# Mutational analysis of a minibinder against a putative pre-16S rRNA nuclease

The target is the putative pre-16S rRNA nuclease of Haemophilus influenzae.

Target sequence: MGITALAFDFGTKSIGCAIGQSITGTAQALPAFKAQDGIPNWEAIEKCLKEWKPDVVIVGLPLNMDGTEQNLTLLARKFANRLQGRFGVNVHLQDERLTTTQARSEIFERGGFKALKKGKVDGISACLILESWFECTEY

Starting binder sequence: NPGKPYPQMNPAERRRYDRRERRKRMIRFKARGFIKELKRRRARMFASGNIDELELHRIRVFIMMAKQYIKRLQ

Here is the predicted structure of the unmutated complex.
């Protein structure tokens, strides 16, 4: 019962990663993947997929705030297509605008909360993508 | 007033409170059932003697995550 999902926070120099379970709707950060111009070590990605055997893979879609695409958006779509093409995984795109707005509002208490620690942002971003996907996808 | 004690709630506030508490109990029940299934898979693995280290690692992480989630709902 429930599904296991793996999320990626795509970036051209680093790709954040998180693993989660739909029963609880929670995610845990995994080590990020190094990337060069948006291209990771595909053997490392494959190893991660074999380790976690996710039922679905979520890739964050970094749209501009007005909903238009930017170059990073196109590269994220390309990364998602390569995941499907190389590994046959079931890939979904998640609009990152919803994740960023809600997460920051929940993390920052009224009066200037400082819960976000520098150096953990990549893992946090992937967790937020995945938890937002769980909230948007009713089971 | 969502912060007041149960006896001081009006009927509408009590209905909302009761719905929230029922939802928490259901979620905890599902999470505990998930933990039991994972522990059962782990026990079968050890009983068979065929240890899949990747599956064992996945089981450990998901048990930990589920336990942390149950704790946050209390």
């Amino acid at each position: 019962m429930g599904i296991t999902a793996l999320a990626f926070d795509f970036g051209t120099k680093s790709i954040g990663c998180a693993i989660g379970q739909s029963i609880t709707g929670t995610a845990q950060a995994l080590p990020a993947f190094k990337a060069q111009d948006g291209i990771p070590n595909w053997e490392a990605i494959e190893k991660c997929l074999k380790e976690w055997k996710p039922d679905v893979v979520i890739v964050g879609l970094p749209l501009n705030m007005d909903g238009t695409e930017q170059n990073l958006t196109l590269l994220a779509r390309k990364f998602a297509n390569r995941l499907q093409g190389r590994f046959g995984v079931n890939v979904h795109l998640q609009d990152e605008r919803l994740t960023t707005t809600q997460a920051r509002s929940e993390i920052f208490e009224r009066g200037g909360f400082k819960a976000l620690k520098k150096g953990k942002v990549d893992g946090i971003s992937a967790c937020l993508i995945l938890e937002s996907w769980f909230e948007c996808t009713e089971y | 007033n969502p912060g007041k004690p149960y006896p001081q709630m009006n009927p509408a506030e009590r209905r909302r409170y009761d719905r929230r508490e029922r939802r928490k109990r259901m979620i905890r029940f599902k999470a505990r059932g998930f933990i039991k299934e994972l522990k059962r898979r782990r026990a079968r693995m050890f009983a068979s003697g065929n240890i899949d280290e990747l599956e064992l690692h996945r089981i450990r992480v998901f048990i930990m995550m589920a336990k942390q989630y149950i704790k946050r709902l209390q």

All structures here are computed models, and every effect on binding is a prediction drawn from them, not a measurement.

## 1. Tyr69Asp

Tyr69, in the binder's second helix, rests against target Thr24 and Thr26. With aspartate in its place, the design is predicted to bind better and becomes the current lead. Asp69 gives up Thr24 but hydrogen-bonds to Thr26, whose hydroxyl is a plausible partner for a short carboxylate. Binder Arg20 also gains a salt bridge to target Glu109, although a few contacts along the second helix are lost.

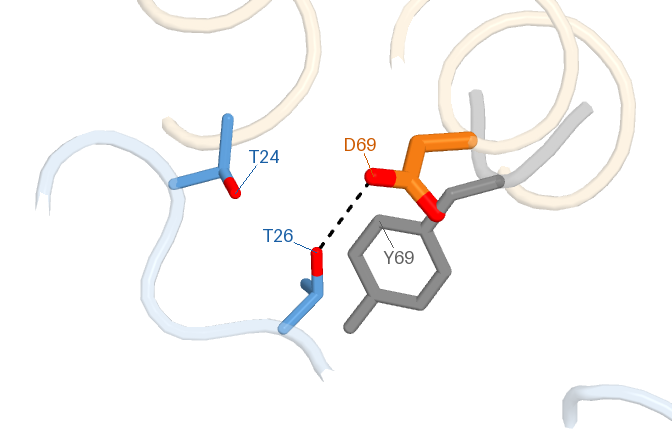
Tyr69Asp near target Thr24 and Thr26, with the old binder laid onto the new pose, the old side chain in gray, the new one in orange and target residues in blue. Each close-up shows one of several predicted models, with close polar atoms joined by dashes; only those that persist from model to model count as bonds in the text.

## 2. Arg20Phe and Gln68Ile

Binder Arg20, in the first helix, pairs with target Glu109, while binder Gln68, in the second, grazes target Gln28. The double mutant is predicted to bind far worse and is dropped. It cannot be placed reliably on the target, so its contacts are unknown. Both mutations put hydrophobic groups beside polar partners, which may be unfavorable, but their effects cannot be separated.

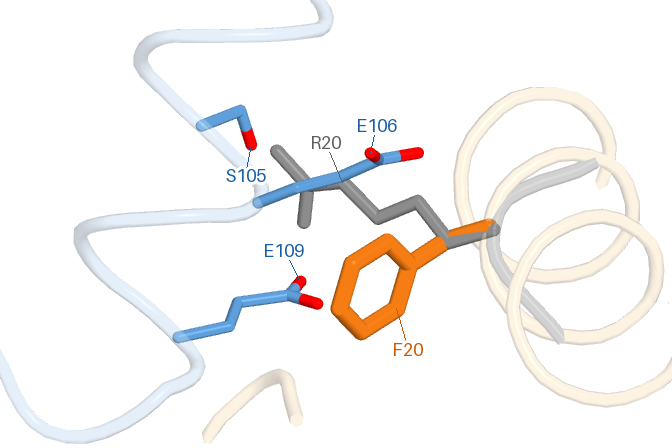
Arg20Phe beside target Ser105, Glu106 and Glu109, with the variant laid onto the earlier design's pose.

## 3. Arg58Asp and Met65Glu

On the binder's second helix, Arg58 lies against target Trp52 and Lys53, and Met65 against target Ile19 and Gln28. The pair is predicted to bind worse and is not kept. No dependable pose emerges. One possibility is that carboxylates are poor substitutes for long side chains covering a partly hydrophobic surface, even with target Lys53 nearby.

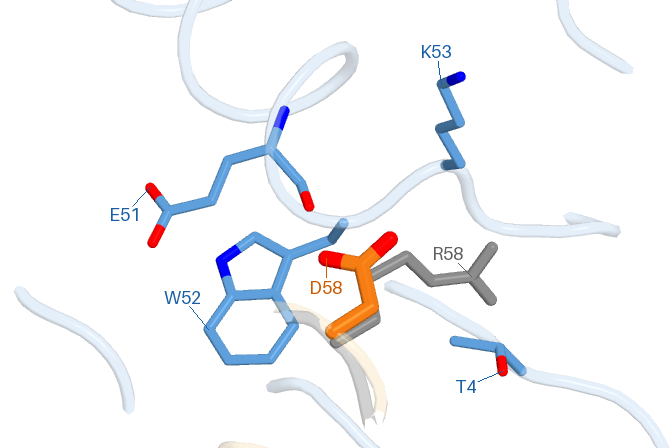
Arg58Asp near target Thr4, Glu51, Trp52 and Lys53, with the variant laid onto the earlier design's pose.

## 4. Leu38Val

Leu38, in the binder's first helix, only brushes target Met1. The valine variant is predicted to bind worse than the current lead, which stands. Val38 has no consistent contact with the target. So faint a lost contact hardly explains the result; leucine may instead support the binder's own fold, as it favors helices more than valine does.

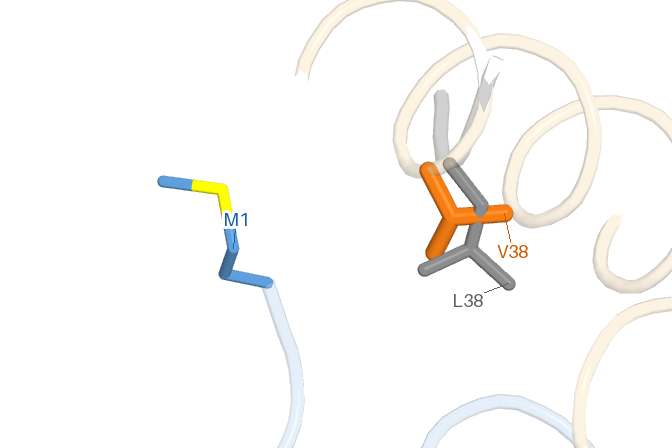
Leu38Val near target Met1.

## 5. Leu38Ala

This trial replaces the same binder leucine, at the edge of target Met1, with alanine. It too is predicted to bind worse and is set aside. Ala38 still grazes Met1, but the pose shifts: binder Arg58 leaves target Trp52 and Lys53, and binder His57 hydrogen-bonds to the backbone of target Glu51 instead of its side chain. Because alanine suits helices, lost bulk is a likelier common cause for both results at position 38.

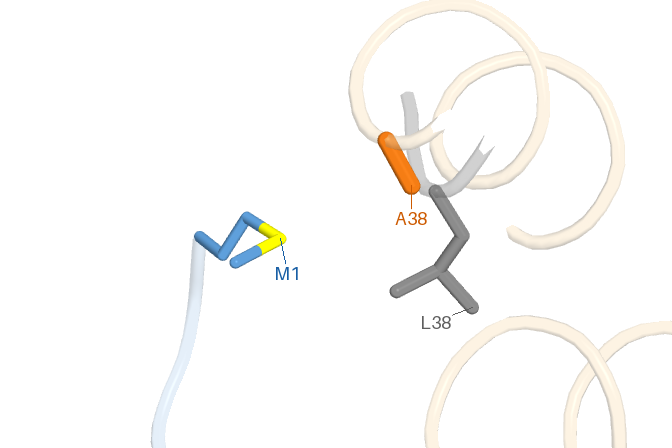
Leu38Ala near target Met1.

## 6. Phe62Tyr and Arg72Val

Both sites lie in the binder's second helix. Phe62 sits among target Thr4, Ile19, Gln21 and Trp52, and Arg72 is close to the like-charged target Arg110. Together the mutations are predicted to bind worse, and neither is retained. Tyr62 hydrogen-bonds to Thr4 and the Trp52 backbone but loses the packing against Ile19, Gln21 and Trp52. Val72 touches Arg110, and binder His57 loses its hydrogen bond to target Glu51. The new polar bonds may not repay the lost packing, though valine could also contribute.

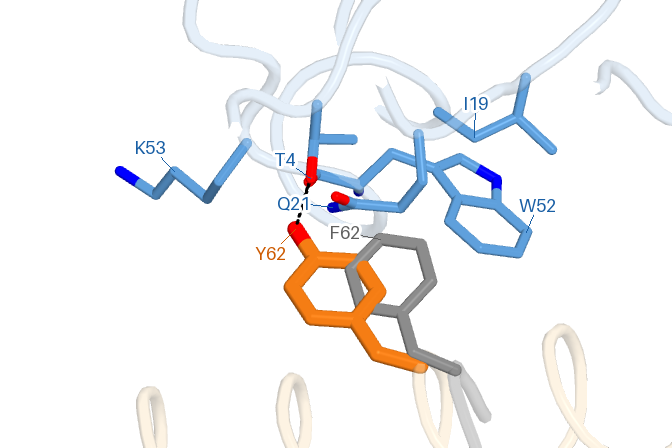
Phe62Tyr among target Thr4, Ile19, Gln21, Trp52 and Lys53.

## 7. Arg72Gln

Here binder Arg72, the neighbor of target Arg110, changes alone to neutral glutamine. The result is predicted to bind worse, leaving the current lead in place. Gln72 makes only glancing contact with Arg110, and binder Arg58 loses touch with target Lys53. Removing the like charge appears insufficient, perhaps because glutamine adds little contact in return.

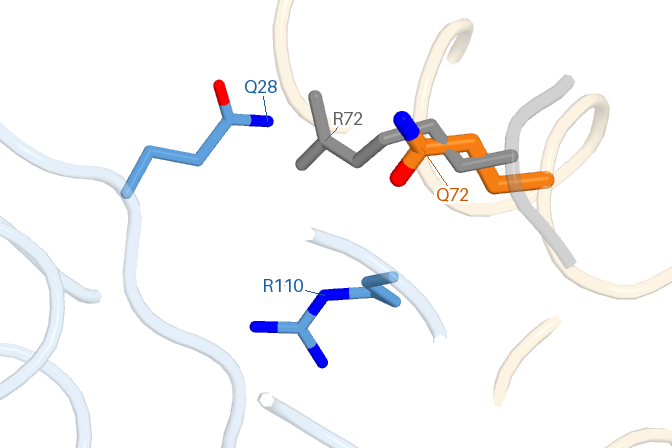
Arg72Gln near target Gln28 and Arg110.

## 8. Ala31Arg

Ala31, in the binder's first helix, is in marginal contact with target Thr24. With arginine there, the design is predicted to bind worse and is discarded. Arg31 hydrogen-bonds to the backbone of target Ile23 and Thr24, and some packing is gained elsewhere. However, binder Asp69 loses its hydrogen bond to target Thr26, binder Lys30 leaves Ile23, and binder Arg20 parts from target Glu109. Fitting a large residue against this loop seems to cost more than it supplies.

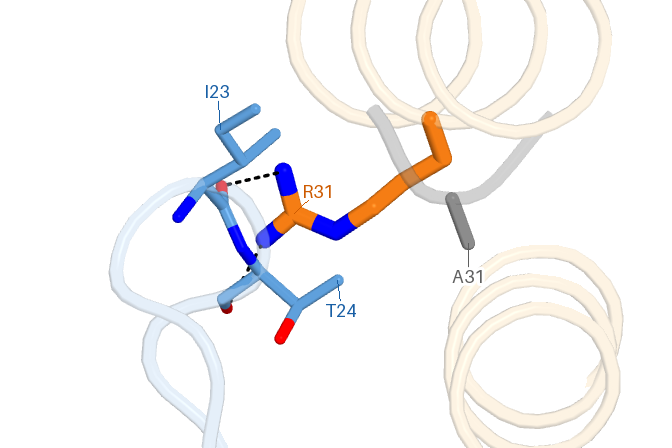
Ala31Arg beside target Ile23 and Thr24.

## 9. Arg20Met

Methionine replaces binder Arg20, the salt-bridge partner of target Glu109. The variant is predicted to bind about as well as the current lead and is not adopted. Met20 settles against target Glu106, while binder Arg23 approaches the like-charged target Arg110. The salt bridge therefore looks dispensable, and its loss alone is unlikely to explain trial 2.

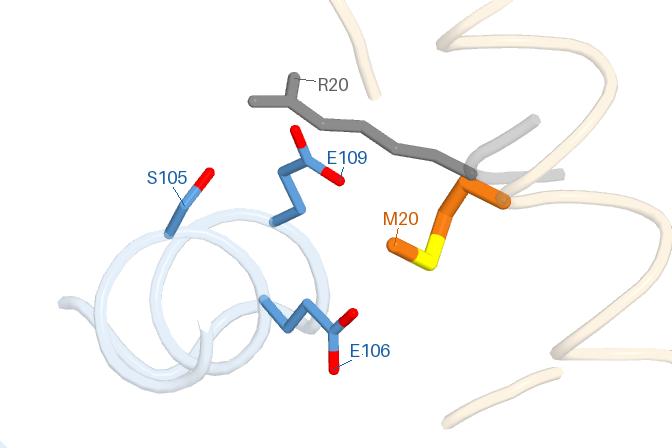
Arg20Met beside target Ser105, Glu106 and Glu109.

## 10. Phe34Leu and Gln68Asp

Phe34, in the binder's first helix, contacts target Met1, Gln21 and Ile23, and binder Gln68 skims target Gln28. This combination is predicted to bind better, and both mutations enter the current lead. Leu34 keeps Gln21 and Ile23 but releases Met1, Asp68 remains at the fringe of Gln28, and the bridge from binder Arg20 to target Glu109 disappears. The contacts do not explain the gain. Leucine may fit more easily, or aspartate may temper the binder's strong positive charge.

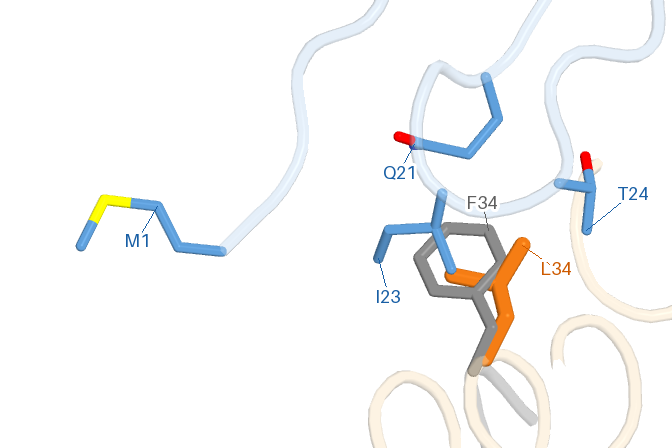
Phe34Leu near target Met1, Gln21, Ile23 and Thr24.

## 11. Leu54Phe

Leu54, early in the binder's second helix, lightly touches target Lys50. The phenylalanine variant is predicted to bind worse, so leucine stays. Phe54 spreads across target Lys50, Glu51 and Lys53, binder Arg58 gains a hydrogen bond to the backbone of target Trp52, and binder Leu73 reaches target Arg110. These additions do not account for the decline, although an aromatic ring may be a poor match for so charged a patch.

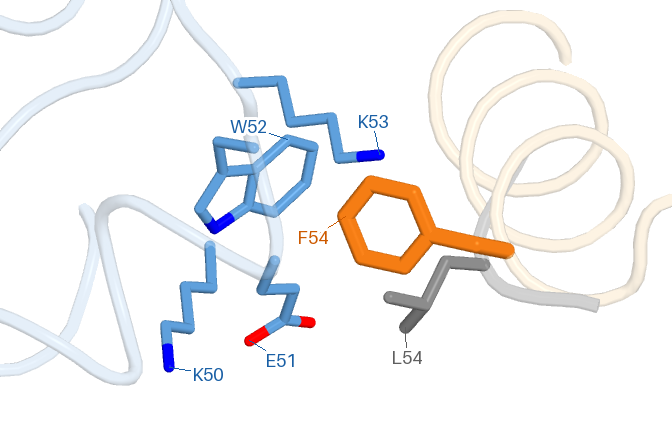
Leu54Phe near target Lys50, Glu51, Trp52 and Lys53.

## 12. Arg20Lys and His57Tyr

In the current lead, binder Arg20 has no persistent target partner, whereas His57, in the binder's second helix, hydrogen-bonds to target Glu51. The double mutant is predicted to bind worse and is not carried forward. Lys20 forms a salt bridge with target Glu109, but Tyr57 only brushes Glu51. Since position 20 tolerates methionine, the lost histidine bond is the likelier cause, though neither mutation is tested alone.

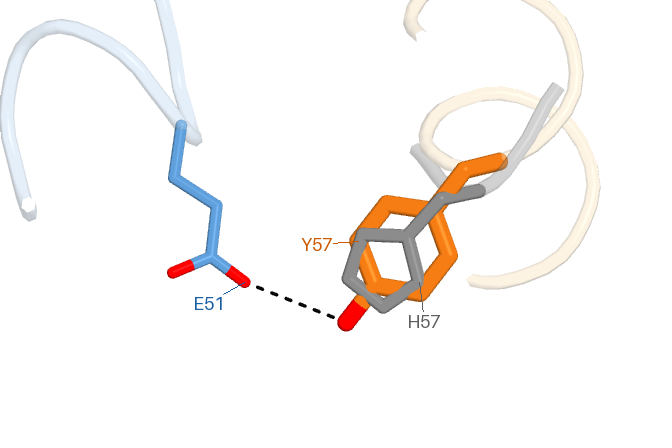
His57Tyr beside target Glu51.

## 13. Lys30Arg and Arg72Ile

Lys30, in the binder's first helix, leans on target Ile23, and binder Arg72 lies against target Arg110 despite their shared charge. The pair is predicted to bind better and gives the new current lead. Arg30 keeps the Ile23 contact, while Ile72 meets target Lys114. Binder Leu73 now contacts Arg110, and binder Arg20 regains target Glu109. Isoleucine may both relieve repulsion and cover the aliphatic part of Lys114, a contact seen with neither glutamine nor valine, but Arg30 could share the credit.

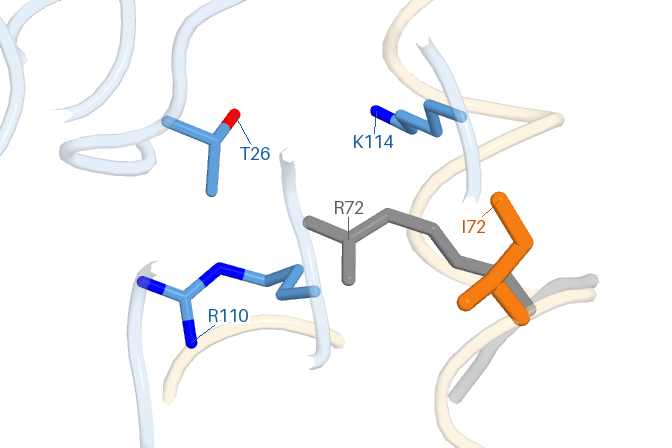
Arg72Ile near target Thr26, Arg110 and Lys114.

## 14. Val61Phe

Val61, midway along the binder's second helix, contacts target Trp52. With phenylalanine, the design is predicted to bind better and takes over as the current lead. Phe61 keeps Trp52 and extends to target Ile19 and Gln28, probably filling hydrophobic space that valine cannot reach. Binder His57 gains contact with Trp52, and binder Met65 with target Thr26. The gain comes despite lost salt bridges from binder Arg20 to target Glu109 and from binder Arg23 to target Glu135.

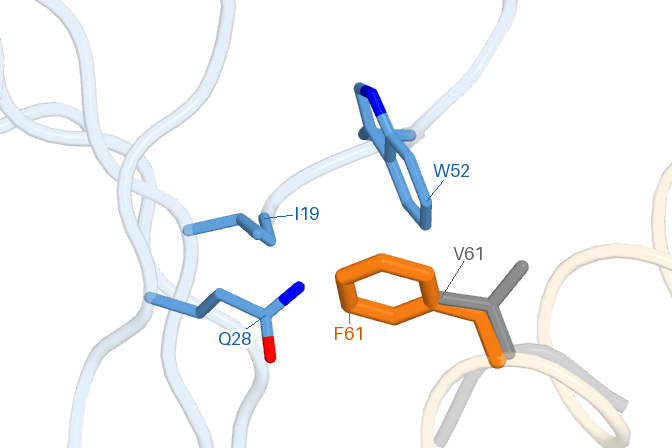
Val61Phe among target Ile19, Gln28 and Trp52.

## 15. Lys24Arg and Met64Gln

Neither Lys24, in the binder's first helix, nor Met64, in its second, engages the target consistently. The variant is predicted to bind much like the current lead, which is retained. Both new side chains also stay clear of the target. The salt bridges lost in trial 14 return and binder Leu34 touches target Met1, suggesting that these contacts count for little.

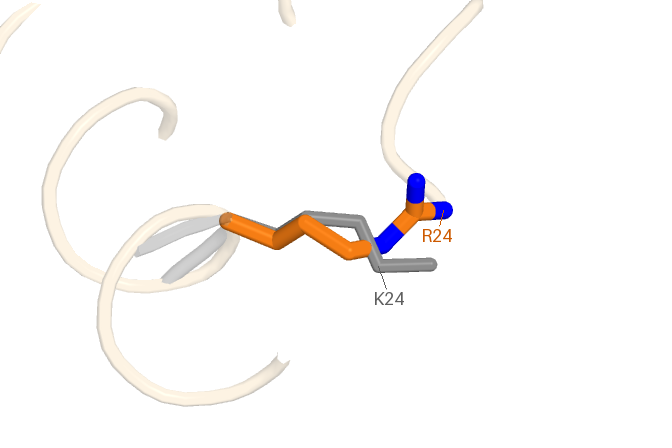
Lys24Arg, with no target residue close enough to be drawn.

## 16. Arg41Gln

Arg41, late in the binder's first helix, has only a faint contact with target Met1. Predicted binding is essentially unchanged with glutamine, and the mutation is not kept. Gln41 has no lasting target contact, consistent with a peripheral position where the charge matters little.

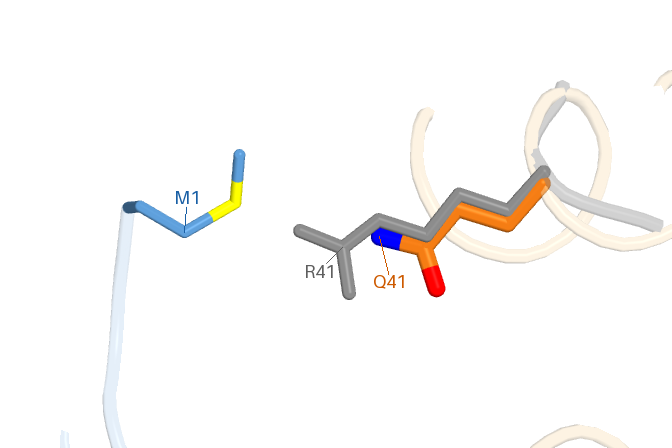
Arg41Gln near target Met1.

## 17. Phe29Thr

Phe29, in the binder's first helix, makes no regular contact with the target. The threonine variant is predicted to bind about equally well, and the current lead stands. Thr29 likewise lies outside the interface, which probably explains the tolerance. Binder Arg23 regains target Glu135, while binder Met65 loses target Thr26.

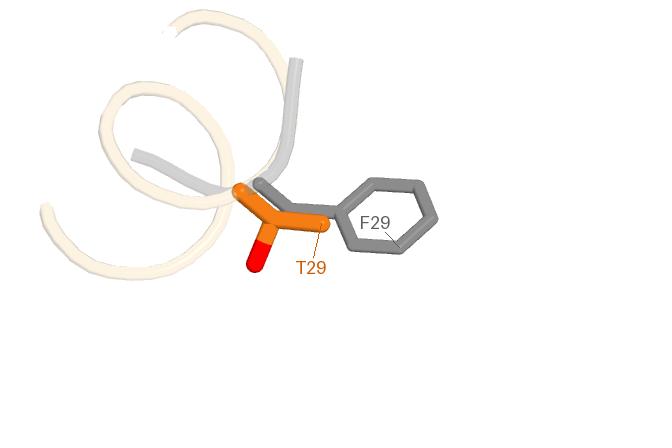
Phe29Thr, with no target residue close enough to be drawn.

## Final design

The best design is the one from trial 14, carrying Lys30Arg, Phe34Leu, Val61Phe, Gln68Asp, Tyr69Asp and Arg72Ile. It is predicted to bind far better than the starting design, and its interface is modeled with confidence.

Final binder sequence: NPGKPYPQMNPAERRRYDRRERRKRMIRFRARGLIKELKRRRARMFASGNIDELELHRIRFFIMMAKDDIKILQ

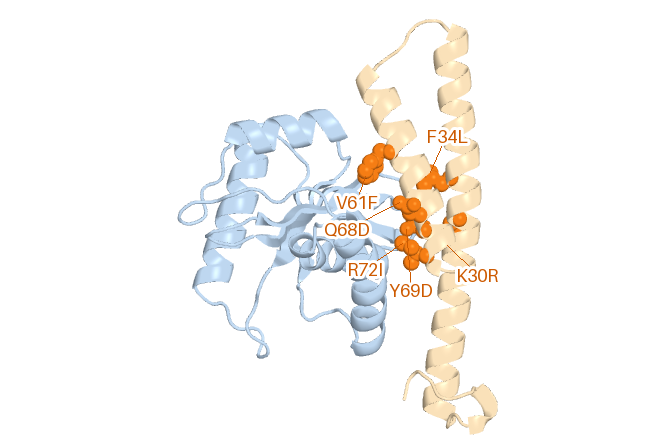
The whole final complex, with the target in pale blue, the binder in pale orange and side chains that differ from the start as orange spheres.

## What the target favors

The predictions favor a hydrophobic center on the binder's second helix. Phe61 and Phe62 cover target Ile19 and Trp52, and Met65 lies along target Thr26, Ala27 and Gln28. Around this center, they favor histidine at binder position 57 for a hydrogen bond to target Glu51, the long arginine at 58 against target Trp52 and Lys53, and aspartate at 69, which bonds to target Thr26 and, in the final model, pairs with target Lys114. Binder Ile72 and Leu73 offer nonpolar surfaces to target Phe113, Lys114 and Arg110.

On the binder's first helix, the favored design places Arg30 and Leu34 against target Ile23, stays small at position 31 and keeps leucine at 38. Arg30, Leu34, Asp68 and Ile72 each arrive in a paired mutation, so their individual value is uncertain. Binder Arg16, Arg19, Arg20 and Arg23 meet target Gln102 and Glu106, but the salt bridges in this region come and go without tracking predicted binding.

The predictions disfavor arginine at binder position 31, smaller residues at 38, phenylalanine at 54 and glutamine at 72. On the weaker evidence of paired mutations, they also disfavor tyrosine at 57 or 62, acids at 58 and 65, and Phe20 combined with Ile68. Overall, they favor filling the hydrophobic surface beside target Trp52 over adding contacts at the edges of the interface.